A nanobody against the elongation factor GreAB: side chains at a modelled interface

The target is the transcription elongation factor GreAB from Imperialibacter, and the chain used here may be only one domain of it. Proteins of this family help stalled RNA polymerase resume transcription. The binder is a nanobody, a single antibody domain that meets its target mainly through three loops, CDR1, CDR2 and CDR3. Residues are numbered sequentially along each chain.

Target sequence: MNPIITKADHNTIKSLIANLPDHLKTAEIRQLTNELNRARVVANDKIPEDVIRLNSYFEIEEINSKQQINFTVTLPNKANIAEKRVSILSPLGIALIGFRKGMTVQWTLPGGPKKLKILKVEQAIEEAKIQTL
Starting design: EVQLVESGGGLVQPGGSLRLSCTASGMISISNIMGWYRQAPGNQRELAATIASDGIINYADSVKGRFTISRDKNTVYLQMNSLKPEDTAVYYCHLYGYPRFLEYEDYWGQGTQVTVSS

Backbone model:
Amino acid sequence: MNPIITKADHNTIKSLIANLPDHLKTAEIRQLTNELNRARVVANDKIPEDVIRLNSYFEIEEINSKQQINFTVTLPNKANIAEKRVSILSPLGIALIGFRKGMTVQWTLPGGPKKLKILKVEQAIEEAKIQTL
Amino acid sequence: EVQLVESGGGLVQPGGSLRLSCTASGMISISNIMGWYRQAPGNQRELAATIASDGIINYADSVKGRFTISRDKNTVYLQMNSLKPEDTAVYYCHLYGYPRFLEYEDYWGQGTQVTVSS
């Protein structure tokens, strides 16, 4: 399953990964690199509204426990767990980026692999032709 | 909480060998990087070697060919051969991972002294 990623997000995430030292690149980071290389890259105004992208709010459900959690995925320097912002380079961010409402993704936790269903995606900022950070 | 327990340090003559071990316990992500850093007196802590849970290894240039890192699940080993006086340092076990699902974090052992002296 190939993620759908805007050109802007694709460039941003590749740059973030390139700035990591090699000895700190985890298996998830290497997996994200491979996913970006095969991603469906689209223009910013062509991405479906229900795809998780940078700054998307999302709600997910772990299929077996029915536990629901919600976060906004952000750049690493904006991450703050207390404010429900999780880094795009976190294991959860890596698992979800580019996937859309209704999809199930696999996420590995210390207690073993989990399947997460994406219940809701909301875009935090209206897409404009001007990209500001 | 994540705990790192190191062993294997000691005093050895130049040219000798030591094997360090470190076991990580607690709630540890399946995907992580374990390794060894070292700090000589008056210096900053520096990388010696790392091994990711998927087997990718990195060595500092100063130890290539003399040190071998390996792991078995959450236990990491550093085989140190052809030891030199400049290898004298406190060696710290390091875990880079996510014990909870949100962020990667650094975890450090208490350190084990390696002394190479003639």

In the starting model, CDR3 sat against the target's Phe71, Ile81, Pro91 and Trp107. There Phe101 and Leu102 supplied nonpolar bulk, while Tyr98 and Tyr104 combined ring packing with hydrogen bonds to the target's Glu28. CDR1 placed Ile33 on the target's Leu24 and Thr26, and Ile30 on Thr108. CDR2 lay over a more polar patch, with Asp54 in a salt bridge to the target's Arg30 and Ile56 packed on that same arginine. Two framework residues, Tyr37 and Leu47, met the target's His23.

Structures and binding effects alike were computed with a model, not measured. Each round was compared with the parent sequence, meaning the best design so far, which changed only when a variant ranked better.

The first round made two substitutions, I57T in CDR2 and E103Q in CDR3. Ile57 had no steady contact with the target, while the side chain of Glu103 hydrogen-bonded to the backbone of the target's Ser87. The pair ranked level with the parent sequence, which was therefore kept. Thr57 still touched nothing steadily, and Gln103 packed on the target's Ile81 instead. Perhaps the new packing offset the lost hydrogen bond.

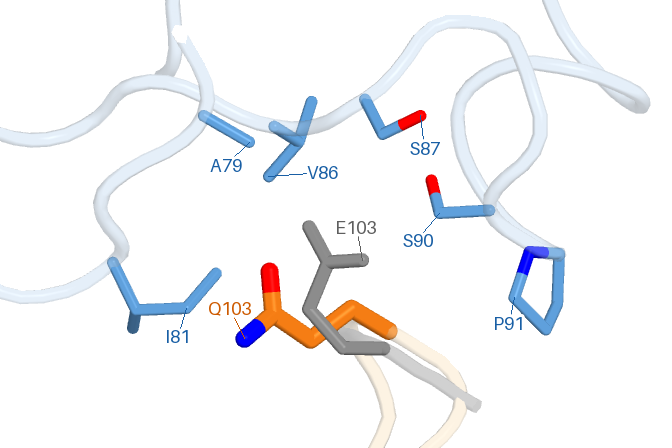
Close-up of E103Q, with the old side chain in gray, the new one in orange and the target's residues, among them Ile81, Ser87 and Pro91, in blue. Only one of the repeated predictions is pictured each time, with dashes for its possible hydrogen bonds; a bond that most other predictions lack is treated as absent in the text.

The next round tested R100N in CDR3. Arg100 made no steady contact with the target. The substitution was predicted to boost binding by a wide margin, and R100N was carried forward. Asn100 came only loosely near the target's Pro91 and Leu109, while the neighbouring Phe101 gained a backbone-to-backbone hydrogen bond with the target's Leu92. A long charged chain is probably a poor match for nonpolar neighbours, and a short uncharged one may be easier to accommodate.

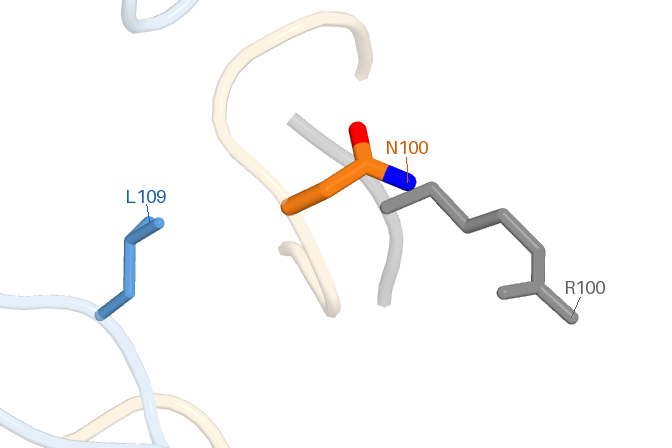
Close-up of R100N beside the target's Leu109.

Two substitutions followed together, I33T in CDR1 and Y104D in CDR3. Ile33 packed on the target's Leu24 and Thr26; Tyr104 hydrogen-bonded to Thr26 and Glu28 and packed on Thr26, Ser90 and Pro91. The variant ranked far worse, and the parent sequence stayed. The model could no longer place the partners with confidence, so no new contacts can be read. An aspartate near the target's Glu28 would set like charges close together, but the round does not separate the two changes.

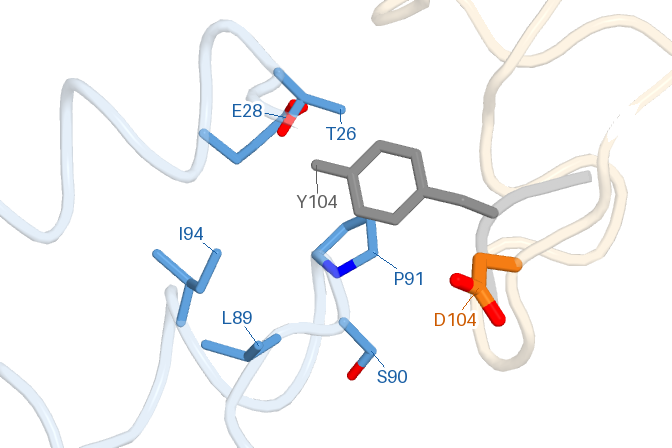
Close-up of Y104D with the target's Thr26, Glu28, Ser90 and Pro91.

I56F in CDR2 was then paired with Y104S in CDR3. Ile56 packed on the target's Arg30, and Tyr104 held the contacts just described. This pair, too, was predicted to be a much weaker binder and was dropped. Phe56 still packed on Arg30, but Ser104 had no steady contact, and Tyr98 lost its hydrogen bond to the target's Glu28. Serine lacks the aromatic ring that had covered Pro91, a plausible cause, though the pairing leaves it unproven.

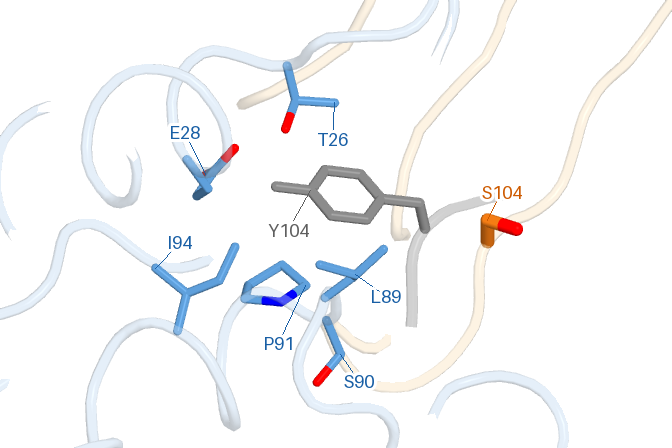
Close-up of Y104S with the target's Thr26, Glu28, Ser90 and Pro91.

I33V changed CDR1 alone, at the isoleucine resting on the target's Leu24 and Thr26. Valine is also nonpolar and only slightly smaller. Even so, the model expected a large loss, and the parent sequence was retained. Again there was no trustworthy placement of the complex. The smaller side chain may fill the space less well, but without a reliable model the contacts cannot confirm it.

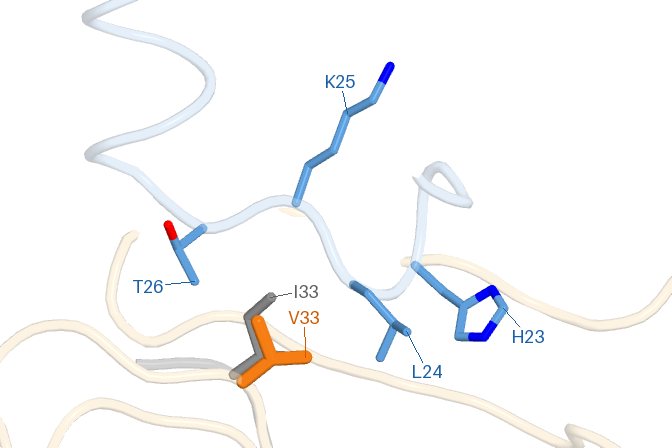
Close-up of I33V with the target's His23, Leu24, Lys25 and Thr26.

N58Y put a large aromatic residue in CDR2, where Asn58 packed on the target's Asp22 and His23. The ranking hardly moved, and the substitution was not adopted. Tyr58 packed on the same two residues, so the extra size apparently brought no new partner.

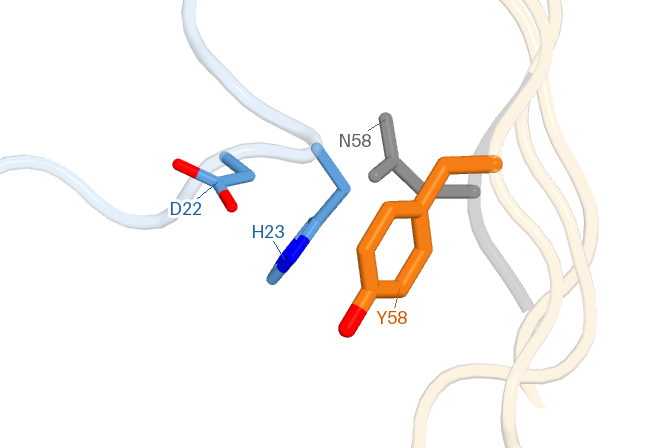
Close-up of N58Y with the target's Asp22 and His23.

Y98M replaced a central CDR3 tyrosine. Tyr98 hydrogen-bonded to the target's Glu28 and Trp107 and packed on both, as well as on Pro91 and Leu109. The result was far inferior by the score, leaving the parent sequence in place. Met98 kept packing on Pro91 and reached Pro110, but the hydrogen bonds were gone, as was the backbone link between Phe101 and the target's Leu92. Methionine is nonpolar, yet it has neither the ring nor the hydroxyl of tyrosine.

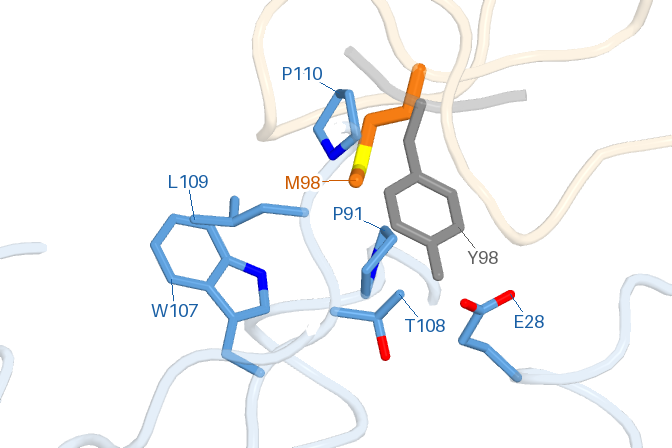
Close-up of Y98M with the target's Glu28, Pro91, Trp107, Thr108, Leu109 and Pro110.

I56F returned, this time with E103Q. Ile56 packed on the target's Arg30, and Glu103 now packed on Ile81. Together they were expected to make a stronger binder, a plain gain, and both were carried forward. Phe56 and Gln103 kept those same partners, while Phe101 added packing on the target's Lys114 and Tyr104 on Ile94. A broader ring over Arg30 and an uncharged residue beside Ile81 are both reasonable chemistry, but their shares cannot be divided.

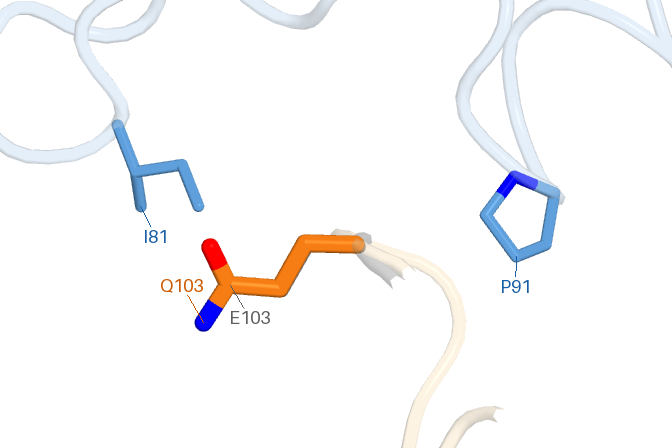
Close-up of E103Q with the target's Ile81 and Pro91.

I30T altered CDR1, where Ile30 packed on the target's Thr108. It ranked about even with the parent sequence and was not kept. Thr30 made only slight contact with Thr108, and Phe101 and Tyr104 shifted some of their packing. The smaller, more polar side chain seems tolerable here, which suggests that this contact carries little of the predicted binding.

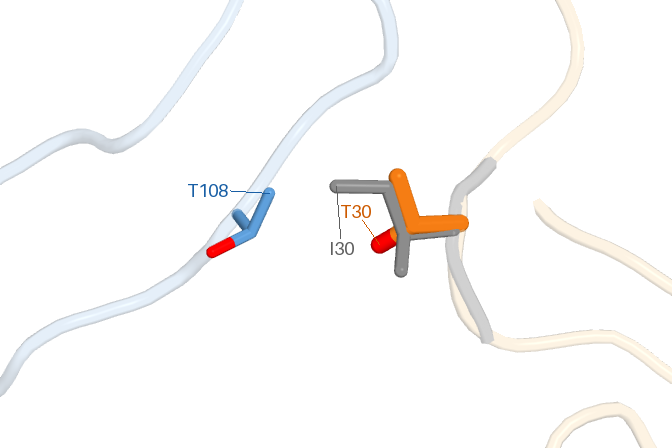
Close-up of I30T with the target's Thr108.

I28A trimmed another CDR1 isoleucine, one that only grazed the target's Pro110. A large predicted loss followed, and the substitution was rejected. Ala28 touched nothing steadily, and Tyr98 lost its hydrogen bond to and packing on the target's Trp107. So slight a direct contact does not account for the size of the drop; Ile28 may help support the loop, but the contacts do not show it.

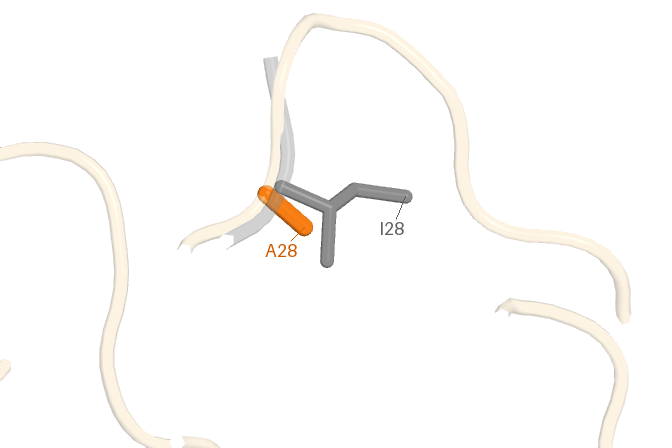
Close-up of I28A, where no target residue lies near enough to be drawn.

Q103D revisited the CDR3 position where Gln103 packed on the target's Ile81. The variant ranked far worse, so glutamine stayed. Asp103 left Ile81 and only skimmed Pro91, while Phe101 lost packing on Trp107 and Lys114. Aspartate's shorter side chain probably cannot maintain the contact with Ile81.

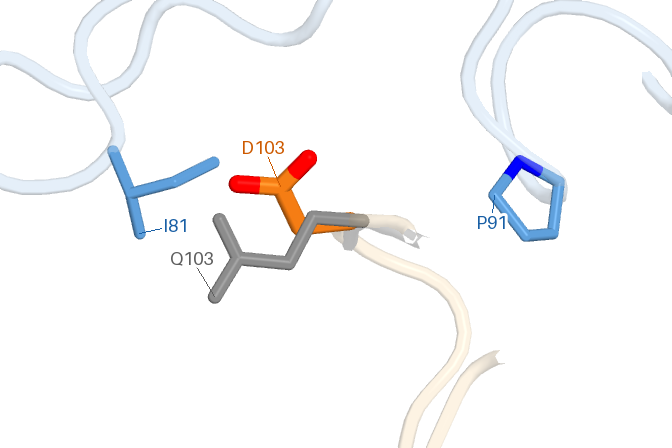
Close-up of Q103D with the target's Ile81 and Pro91.

I30T came back alongside P99G in CDR3. Ile30 packed on the target's Thr108, and Pro99 lay lightly against Pro110. No real change in binding was predicted, and neither substitution was taken up. Thr30 and Gly99 each kept a faint contact with the same partner, in line with a modest role for both side chains.

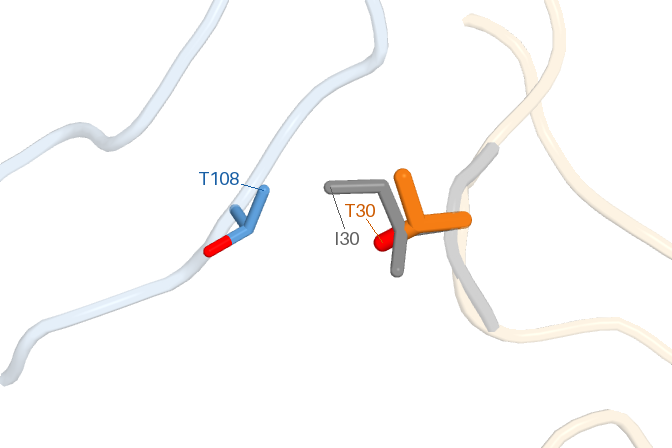
Close-up of I30T with the target's Thr108.

F56R was combined with D106E. Phe56 packed on the target's Arg30, whereas Asp106, in CDR3, had no steady contact. Together they were predicted to diminish binding severely, and the parent sequence held. Arg56 remained against Arg30, placing two positive charges close together, a likely source of repulsion. Glu106 still touched nothing steadily, though its part was not tested separately.

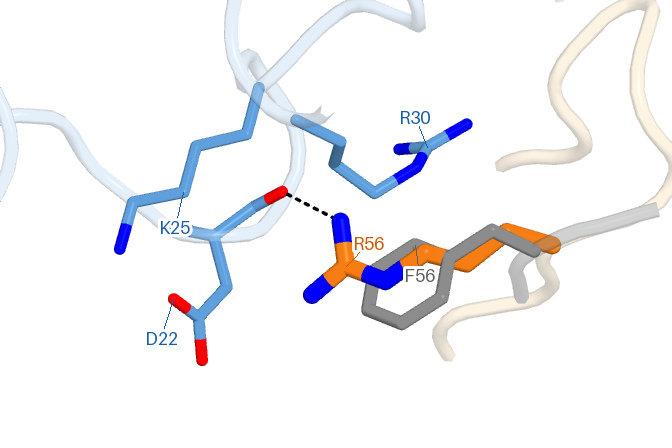
Close-up of F56R with the target's Asp22, Lys25 and Arg30.

S29L in CDR1 was joined by F101Y in CDR3. Ser29 brushed the target's Pro110; Phe101 packed on Leu92, Trp107, Leu109, Lys114 and Leu116, with a backbone hydrogen bond to Leu92. The pair ranked far below the parent sequence and was set aside. Tyr101 kept Leu92 and Trp107 but lost the backbone bond and several nonpolar partners, and Leu29 had no steady contact. An added hydroxyl may suit this greasy site poorly, although S29L could also have contributed.

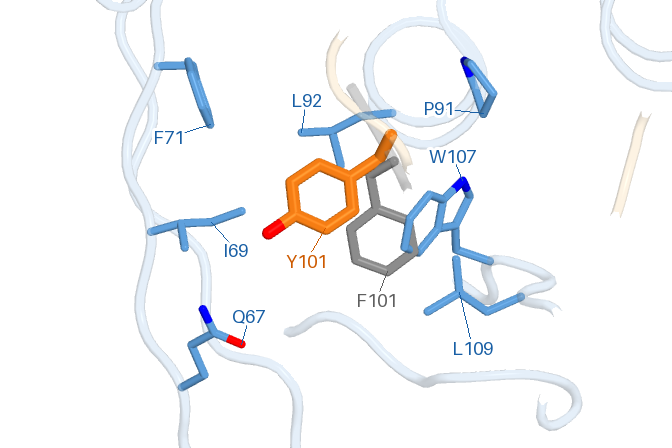
Close-up of F101Y with the target's Ile69, Phe71, Leu92, Trp107 and Leu109.

Y98F removed just the hydroxyl from Tyr98, whose side chain hydrogen-bonded to the target's Glu28, Trp107 and the backbone of Thr108. This was predicted to be a much weaker binder, and tyrosine was kept. Phe98 still packed on Pro91, but all three hydrogen bonds vanished. Since the ring remained, the missing hydroxyl is the likeliest reason.

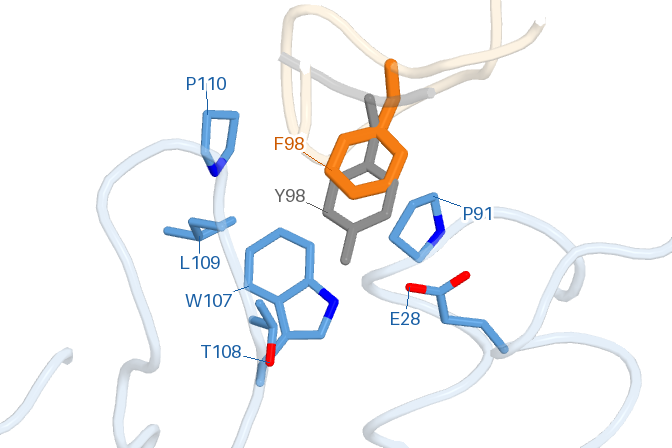
Close-up of Y98F with the target's Glu28, Pro91, Trp107, Thr108, Leu109 and Pro110.

The best design overall therefore carried R100N, I56F and E103Q, and it ranked far better than the starting design.

Final design: EVQLVESGGGLVQPGGSLRLSCTASGMISISNIMGWYRQAPGNQRELAATIASDGFINYADSVKGRFTISRDKNTVYLQMNSLKPEDTAVYYCHLYGYPNFLQYEDYWGQGTQVTVSS

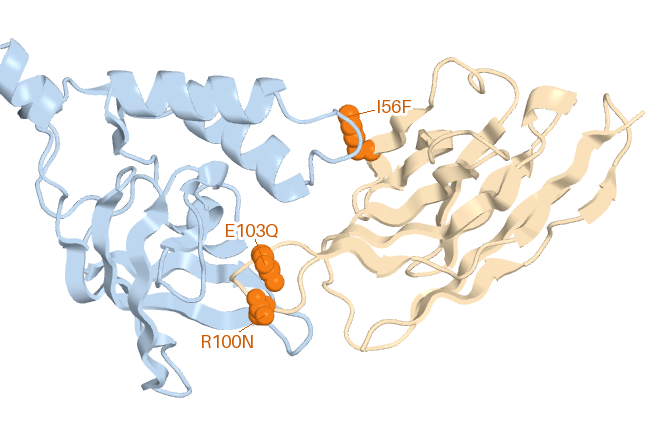
The whole final complex, with the target in pale blue, the binder in pale orange and the side chains that differ from the start as orange spheres.

Taken together, the predictions favor a CDR3 that joins nonpolar bulk to well-placed hydroxyls. Position 98 calls for tyrosine: neither methionine nor phenylalanine replaced it. Tyrosine is also favored at 104, and phenylalanine at 101, though the alternatives there were tried only alongside other changes. Position 100 did better with small, uncharged asparagine than with arginine. At 103, a side chain long enough to reach the target's Ile81 is preferred; aspartate should be avoided, while glutamine and glutamate were not clearly separated.

In CDR1, isoleucine is favored at 33, where even valine fared badly, and at 28, for reasons the contacts leave open. Position 30 is more forgiving. In CDR2, position 56 lies on the target's Arg30 and appears to want a nonpolar side chain, not a positive charge, while position 58 accepted either asparagine or tyrosine. This target thus seems to ask for snug nonpolar packing, hydrogen bonds to Glu28, Trp107 and Thr108, and no positive charge pressed against Arg30.